Side-chain changes in a nanobody designed against an LprI family protein

The target is a lysozyme inhibitor LprI family protein from Escherichia.

Target sequence: MQLRAQEQAKYEAEKQIERQAQLQPQKADNLDQSRMAFANADSDLSTVWSKLTPAKKKDLLPSQRQWIKTKDAMCGKVSMQGTDAEVKKMVDCQTQMTLSRIAFLRNQ

Starting nanobody, numbered sequentially along the chain: QVQLQESGGGLVQPGGSLRLSCAASGTISDTNVMGWYRQAPGKERELVASIISADLTFYAESVEGRFTISRDNVKNTLYLQMNSLKPEDTAMYYCRDFTNESWGQGTQVTVSS

Predicted starting complex, target first:
């Protein structure tokens, strides 16, 4: 009985933590929205790159590689771990850098 | 090509403040990714602060809490507010437009008693 009450209290504490996480689902939903925006921008970048002529790809490849390094150094790598807020900041940075690069490439 | 011109550097005592400005010849809207670098004598140029969007900024750990990057899209000007300056902040400061791949020519900041 006392051991079962301790297990129930732990269960209720874990549920309270989960409810606080859901009271932060605006942050979690915001992170999901941020990840979706990044996935869309990354897909658009791939498409813009794939439509460049072979000559343009050859000319731009060193700049594209340097841009990737700059983006990861500034924003953090997409694989980084952290709190939802830290990850969202990284993902939003990655997205904006990617959208900026798309605009640059479309003018080439 | 966007041209960038920094100003606002100078000599300041430790604990003092300066505000650097970077005037752009073209638009530096919320879509432009901008930043400030610095280079101390004998050291490599390092990123100090960047502004990715109006609400998204990054800072080197050495300046976090003391420096603030901002921009005024009407004036096409990027700012770096530098508070609680230390001798270690002595460097040439450069404005960078990552979107247009442009550099400014730099402004000297010297922190000395």
């Amino acid at each position: 009985m006392q051991l079962r009450a301790q297990e129930q209290a732990k269960y209720e504490a874990e549920k309270q933590i989960e409810r606080q996480a859901q009271l932060q689902p605006q942050k979690a939903d915001n992170l999901d929205q941020s990840r979706m925006a990044f996935a869309n921008a990354d897909s658009d970048l791939s498409t813009v790159w794939s439509k460049l002529t072979p000559a343009k790809k050859k000319d731009l490849l060193p700049s594209q590689r340097q841009w990737i390094k700059t983006k990861d150094a500034m924003c953090g790598k997409v694989s980084m771990q952290g709190t939802d807020a830290e990850v969202k900041k990284m993902v939003d940075c990655q997205t904006q850098m990617t959208l900026s690069r798309i605009a640059f490439l479309r003018n080439q | 090509q966007v041209q960038l011109q920094e100003s606002g550097g100078g000599l300041v005592q430790p604990g003092g403040s300066l505000r650097l400005s970077c005037a752009a010849s073209g638009t530096i809207s919320d879509t432009n990714v901008m930043g400030w670098y610095r280079q101390a004598p004998g050291k490599e140029r390092e990123l100090v602060a960047s502004i990715i969007s109006a609400d998204l900024t990054f800072y080197a750990e050495s300046v976090e809490g003391r420096f603030t990057i901002s921009r005024d899209n009407v004036k096409n000007t990027l700012y770096l507010q530098m508070n609680s300056l230390k001798p270690e902040d002595t460097a040439m400061y450069y404005c960078r437009d990552f979107t247009n791949e442009s550099w400014g020519q730099g402004t000297q900041v010297t922190v000395s008693s």

All structures and binding effects here are predicted, not measured, and may be mistaken.

The first trial, F58→E in the nanobody's CDR2, is strongly disfavored by the calculation. F58 rests against target C75, K89 and C93, whereas the variant cannot be placed reliably. Glutamate might pair with a lysine, but it probably makes a poor cover for two nonpolar cysteines. The starting design remains the current lead.

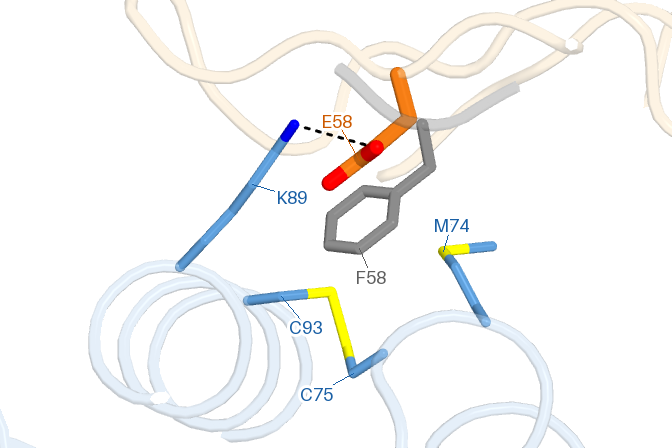
F58→E near target C75, K89 and C93, with the old side chain gray, the new one orange and target residues blue. The close-ups each come from a single predicted structure, whose polar contacts are dashed; the discussion ignores those that don't recur across predictions.

S50→F/E101→Y scores far below the current lead. Binder S50 touches target M74, and E101 in CDR3 forms a salt bridge with target R101 while lying against F104. The variant's position is uncertain, so crowding at 50 and loss of charge at 101 are both only possible causes.

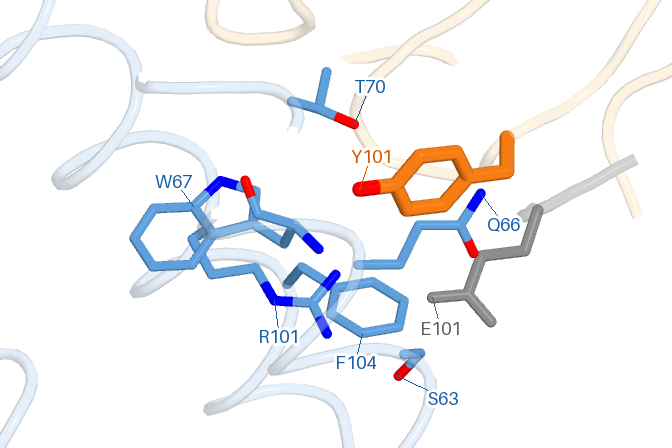
E101→Y with target T70, R101 and F104.

T31→V/L56→I is predicted to destabilize the complex greatly. T31 in CDR1 only grazes target S100, while L56 in CDR2 covers target K89, D92 and C93. Both mutations roughly preserve size, yet no dependable arrangement emerges, and the old contacts do not explain so large an effect.

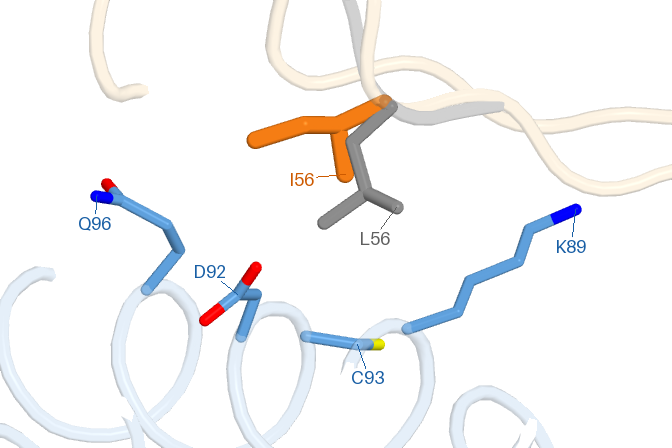
L56→I near target K89, D92 and C93, overlaid on the earlier design's pose.

The calculation also heavily disfavors F58→L/E101→Q. Leucine offers less surface to target C75, K89 and C93, and glutamine lacks the charge that pairs with target R101. Either could matter, and the binding geometry is unresolved.

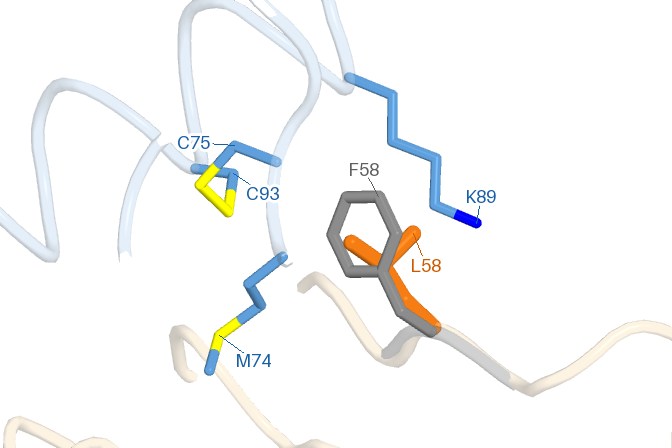
F58→L near target C75, K89 and C93, superimposed on the earlier design's pose.

L56→N/T99→Q scores well below the current lead. It puts a polar amide in place of the leucine beside target C93 and lengthens the CDR3 residue that hydrogen-bonds to target S100. With no trustworthy model of the complex, neither mutation can be singled out.

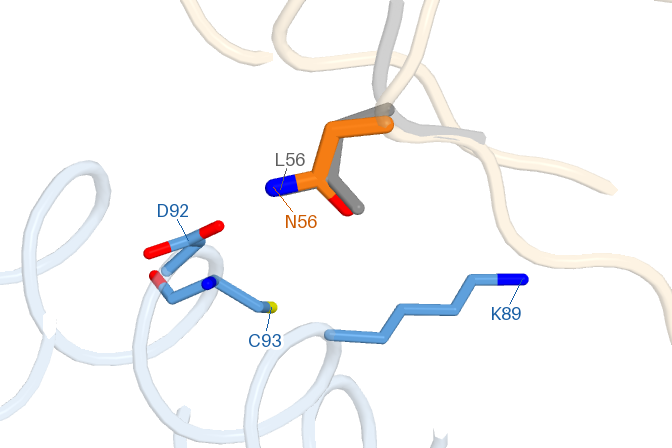
L56→N beside target K89, D92 and C93, set on the earlier design's pose.

T31→V/F58→Y is disfavored, though less severely. V31 skims target S100 as threonine did. Y58 stays against target K89 and C93 and hydrogen-bonds to the K89 backbone, but leaves C75. Binder T57 loses its backbone hydrogen bond to K89, and binder V33 parts from target M74. The new bond may not repay these losses.

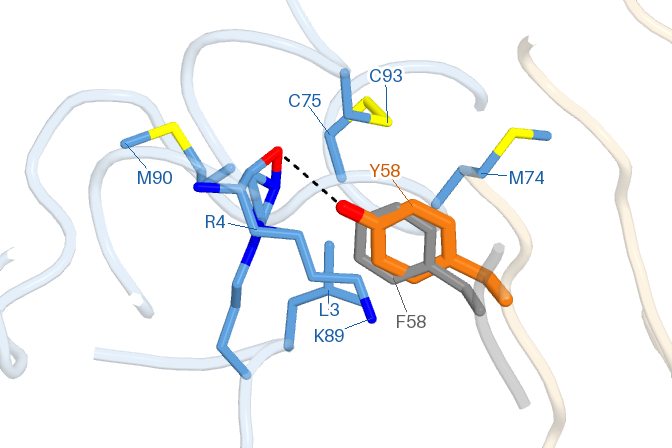
F58→Y among target M74, C75, K89 and C93.

In CDR1, T31→I/V33→T is predicted to be strongly destabilizing. V33 contacts target M74 and M97, and threonine would bring a hydroxyl to these nonpolar methionines. Isoleucine also adds bulk near target S100, however, and the variant's placement is too doubtful to separate the two.

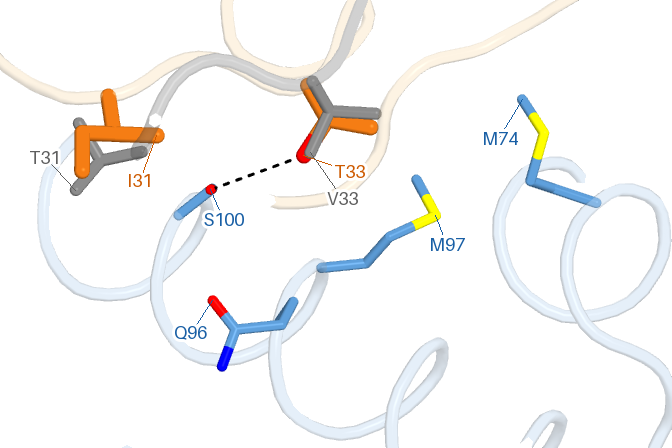
T31→I/V33→T with target M74, Q96, M97 and S100.

I52→L/F58→M, both in CDR2, scores far above the starting design. L52 retains the isoleucine's contacts with target M74, C93 and Q96 and also reaches M97. M58 meets target C75, K89 and C93, as phenylalanine did. Leucine's later branch point and methionine's flexibility may suit this sulfur-rich surface, although the trial cannot divide the credit. This variant becomes the current lead.

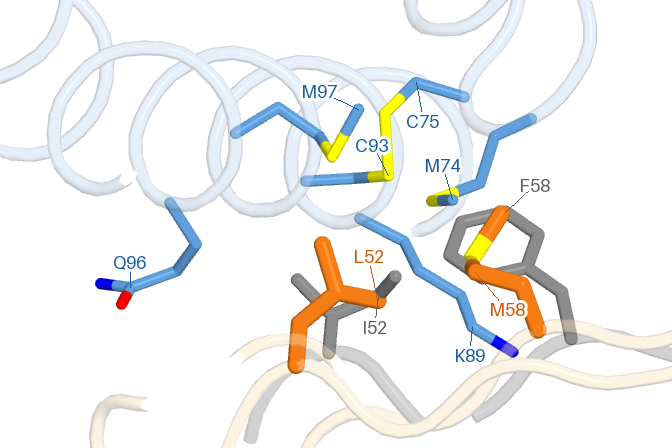
I52→L/F58→M with target M74, C75, C93 and M97.

On that background, L56→N alone is predicted to destabilize the complex substantially. Where leucine covered target K89, D92 and C93, asparagine only brushes D92 and Q96. Binder F98 gains target M97, but L52 loses M74 and T57 loses its bond to K89. Nonpolar packing at 56 appears to hold the surrounding loop in place.

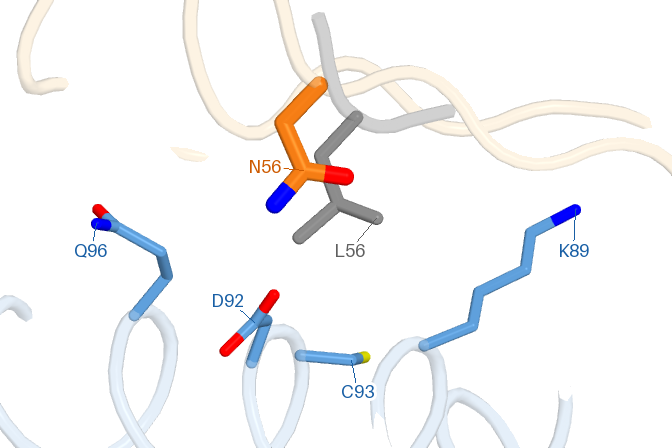
L56→N with target K89, D92, C93 and Q96.

L56→Y/T57→V falls far below the current lead in score and yields no credible docking arrangement. Binder T57 bonds to target K89 through its backbone, which valine could in principle also do. The bulky ring at 56 or a change in loop shape might prevent this.

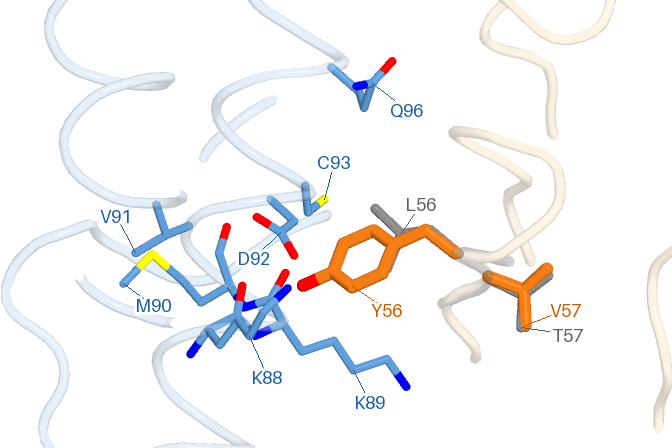
L56→Y/T57→V near target K89, D92 and C93, overlaid on the earlier design's pose.

L52→F/M58→L is likewise strongly disfavored, and the variant's orientation cannot be trusted. Both side chains remain hydrophobic, but one becomes a rigid ring and the other becomes branched. The surface around target M74 and C93 evidently may require a particular shape as well.

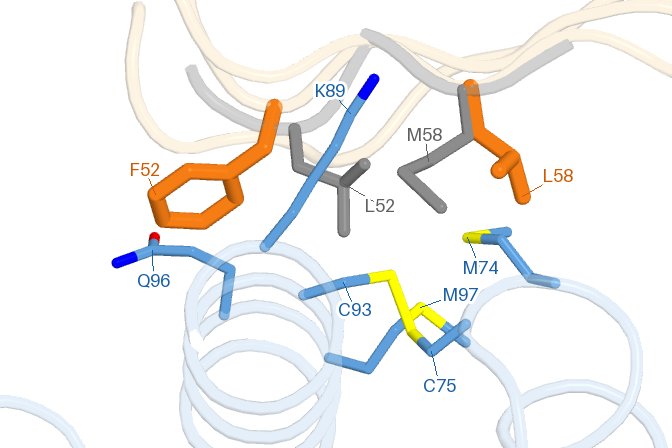
L52→F/M58→L near target M74, C93 and M97, superimposed on the earlier design's pose.

For L52→Y/F98→V, the calculation predicts a large destabilization. Binder L52 and F98, the latter in CDR3, both contact target M74. Enlarging one and shrinking the other plausibly spoils the fit around it, though no reliable structure is available to check.

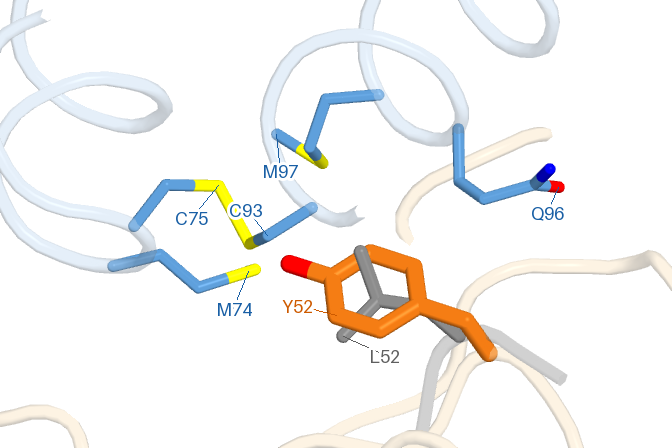
L52→Y near target M74, C93 and Q96, set on the earlier design's pose.

S50→A scores about level with the current lead and is not carried forward. Alanine touches target M74 just as serine does, suggesting that the hydroxyl is dispensable. Elsewhere, binder T99 gains a backbone hydrogen bond to target S100, while V33 loses M74.

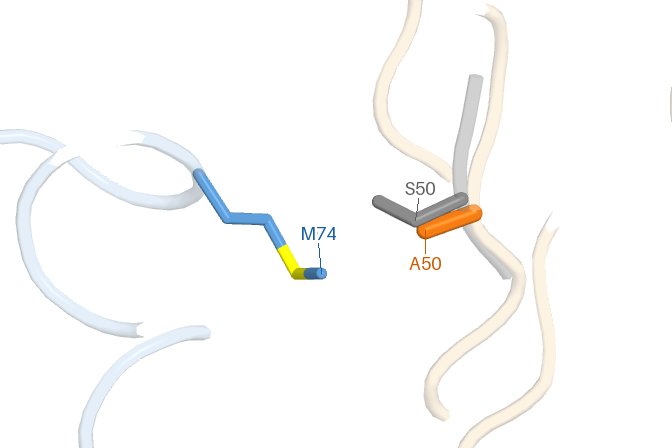
S50→A beside target M74.

The reversion L52→I is sharply disfavored by the calculation. Isoleucine keeps target M74, C93 and Q96 but no longer reaches M97. Since M58 is retained, this trial isolates the value of leucine at 52 in the current lead. The two residues are isomers, so the difference probably lies in where the chain branches.

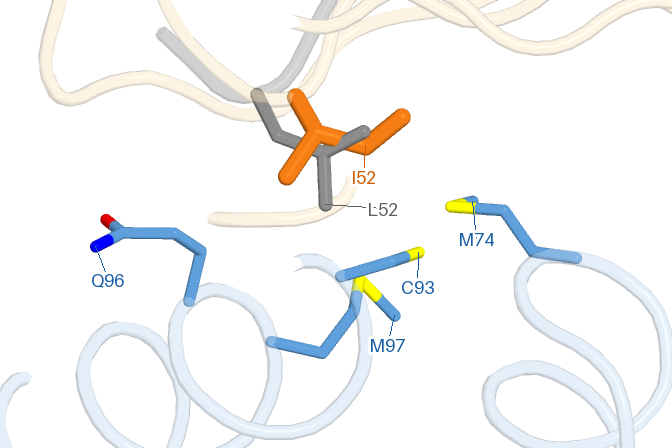
L52→I with target M74, C93, Q96 and M97.

L52→F/E101→W is predicted to destabilize the complex markedly. F52 meets the same target residues as leucine, but W101 abandons target R101 and F104 for Q66, W67 and T70. Although binder F98 gains M97, L56 loses K89 and C93, and V33 loses M74. The missing salt bridge and a displaced CDR2 may both contribute.

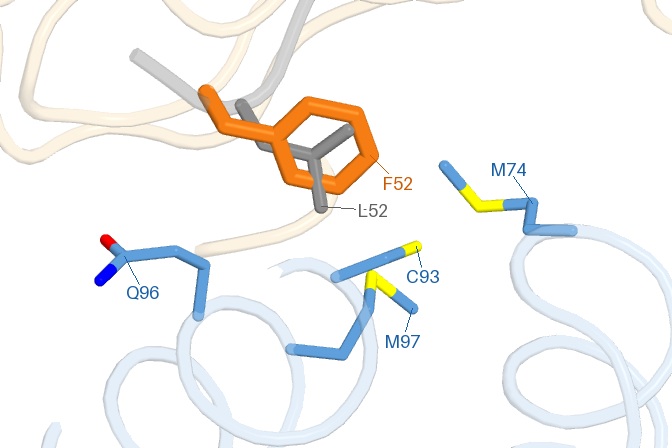
L52→F with target M74, C93, Q96 and M97.

S50→F/E101→Q scores much lower than the current lead, with no well-defined complex. It again combines a large ring beside target M74 with removal of the charge facing target R101. Even a near match to glutamate's shape does not rescue the pair, but the responsible mutation remains unknown.

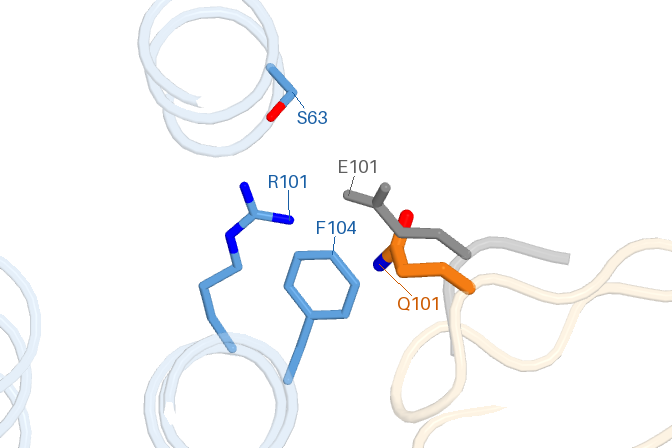
E101→Q with target S63, R101 and F104.

By itself, L56→Y is heavily disfavored. Tyrosine lies against target D92 and Q96, giving up K89 and C93. Binder T31 gains target A103, but the hydrogen bonds from T57 to K89 and T99 to S100 disappear, as does the E101 salt bridge. Such scattered losses suggest that the ring shifts the whole nanobody.

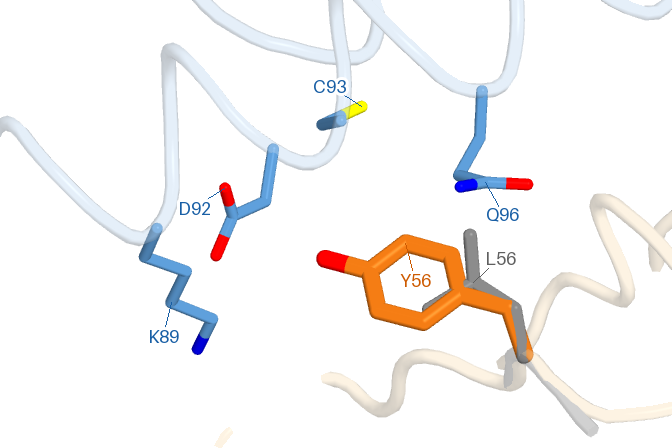
L56→Y near target K89, D92, C93 and Q96, with the old binder overlaid on the new pose.

T99→N is predicted to stabilize the complex. Threonine hydrogen-bonds to target S100; asparagine does so too, adds a backbone hydrogen bond and nestles against the serine. Binder V33 trades target M74 and M97 for Q96, while F98 picks up M97. The short amide seems well matched to this polar site, and the mutation is kept.

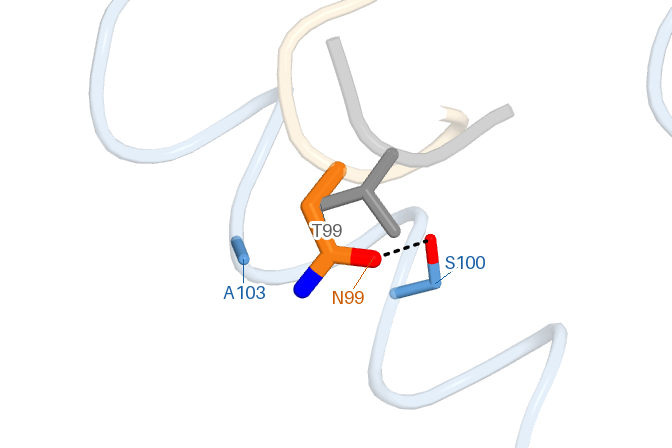
T99→N with target S100 and A103.

The best design overall carries I52→L/F58→M/T99→N. It scores far above the starting nanobody, and its interface is modelled with confidence.

Final sequence: QVQLQESGGGLVQPGGSLRLSCAASGTISDTNVMGWYRQAPGKERELVASILSADLTMYAESVEGRFTISRDNVKNTLYLQMNSLKPEDTAMYYCRDFNNESWGQGTQVTVSS

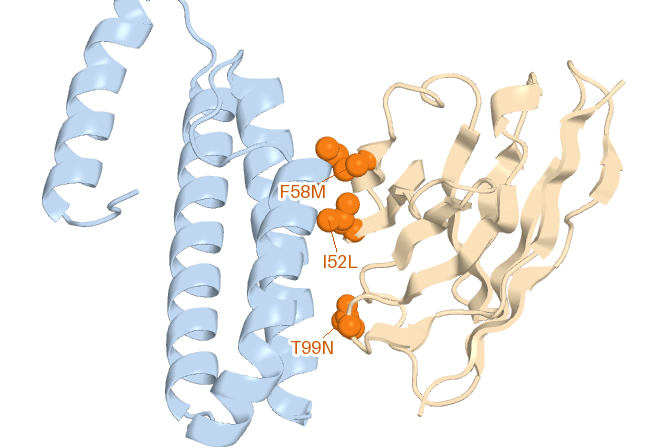
The final complex, with the target pale blue, the binder pale orange and side chains that differ from the start as orange spheres.

The predictions favor a binder that covers the target's helical patch of M74, C93 and M97 with closely fitting nonpolar side chains. Leucine is preferred to isoleucine at binder position 52, where it reaches M97, and to asparagine or tyrosine at 56, where it spans target K89, D92 and C93. Methionine at 58 suits the patch, though its own contribution is not isolated. Binder L47, F98 and a small residue at 50, serine or alanine, also contact target M74.

Beside this patch, the calculation favors asparagine at binder position 99 for hydrogen bonding to target S100, with V33 resting against Q96 and S100. Glutamate at binder position 101 pairs with target R101 and appears worth keeping, although it is only ever replaced alongside another mutation. The clearest predicted liabilities are glutamate at 58, isoleucine at 52, and asparagine or tyrosine at 56. Aromatic rings at 50 or 52 also warrant caution, on the weaker evidence of double mutations.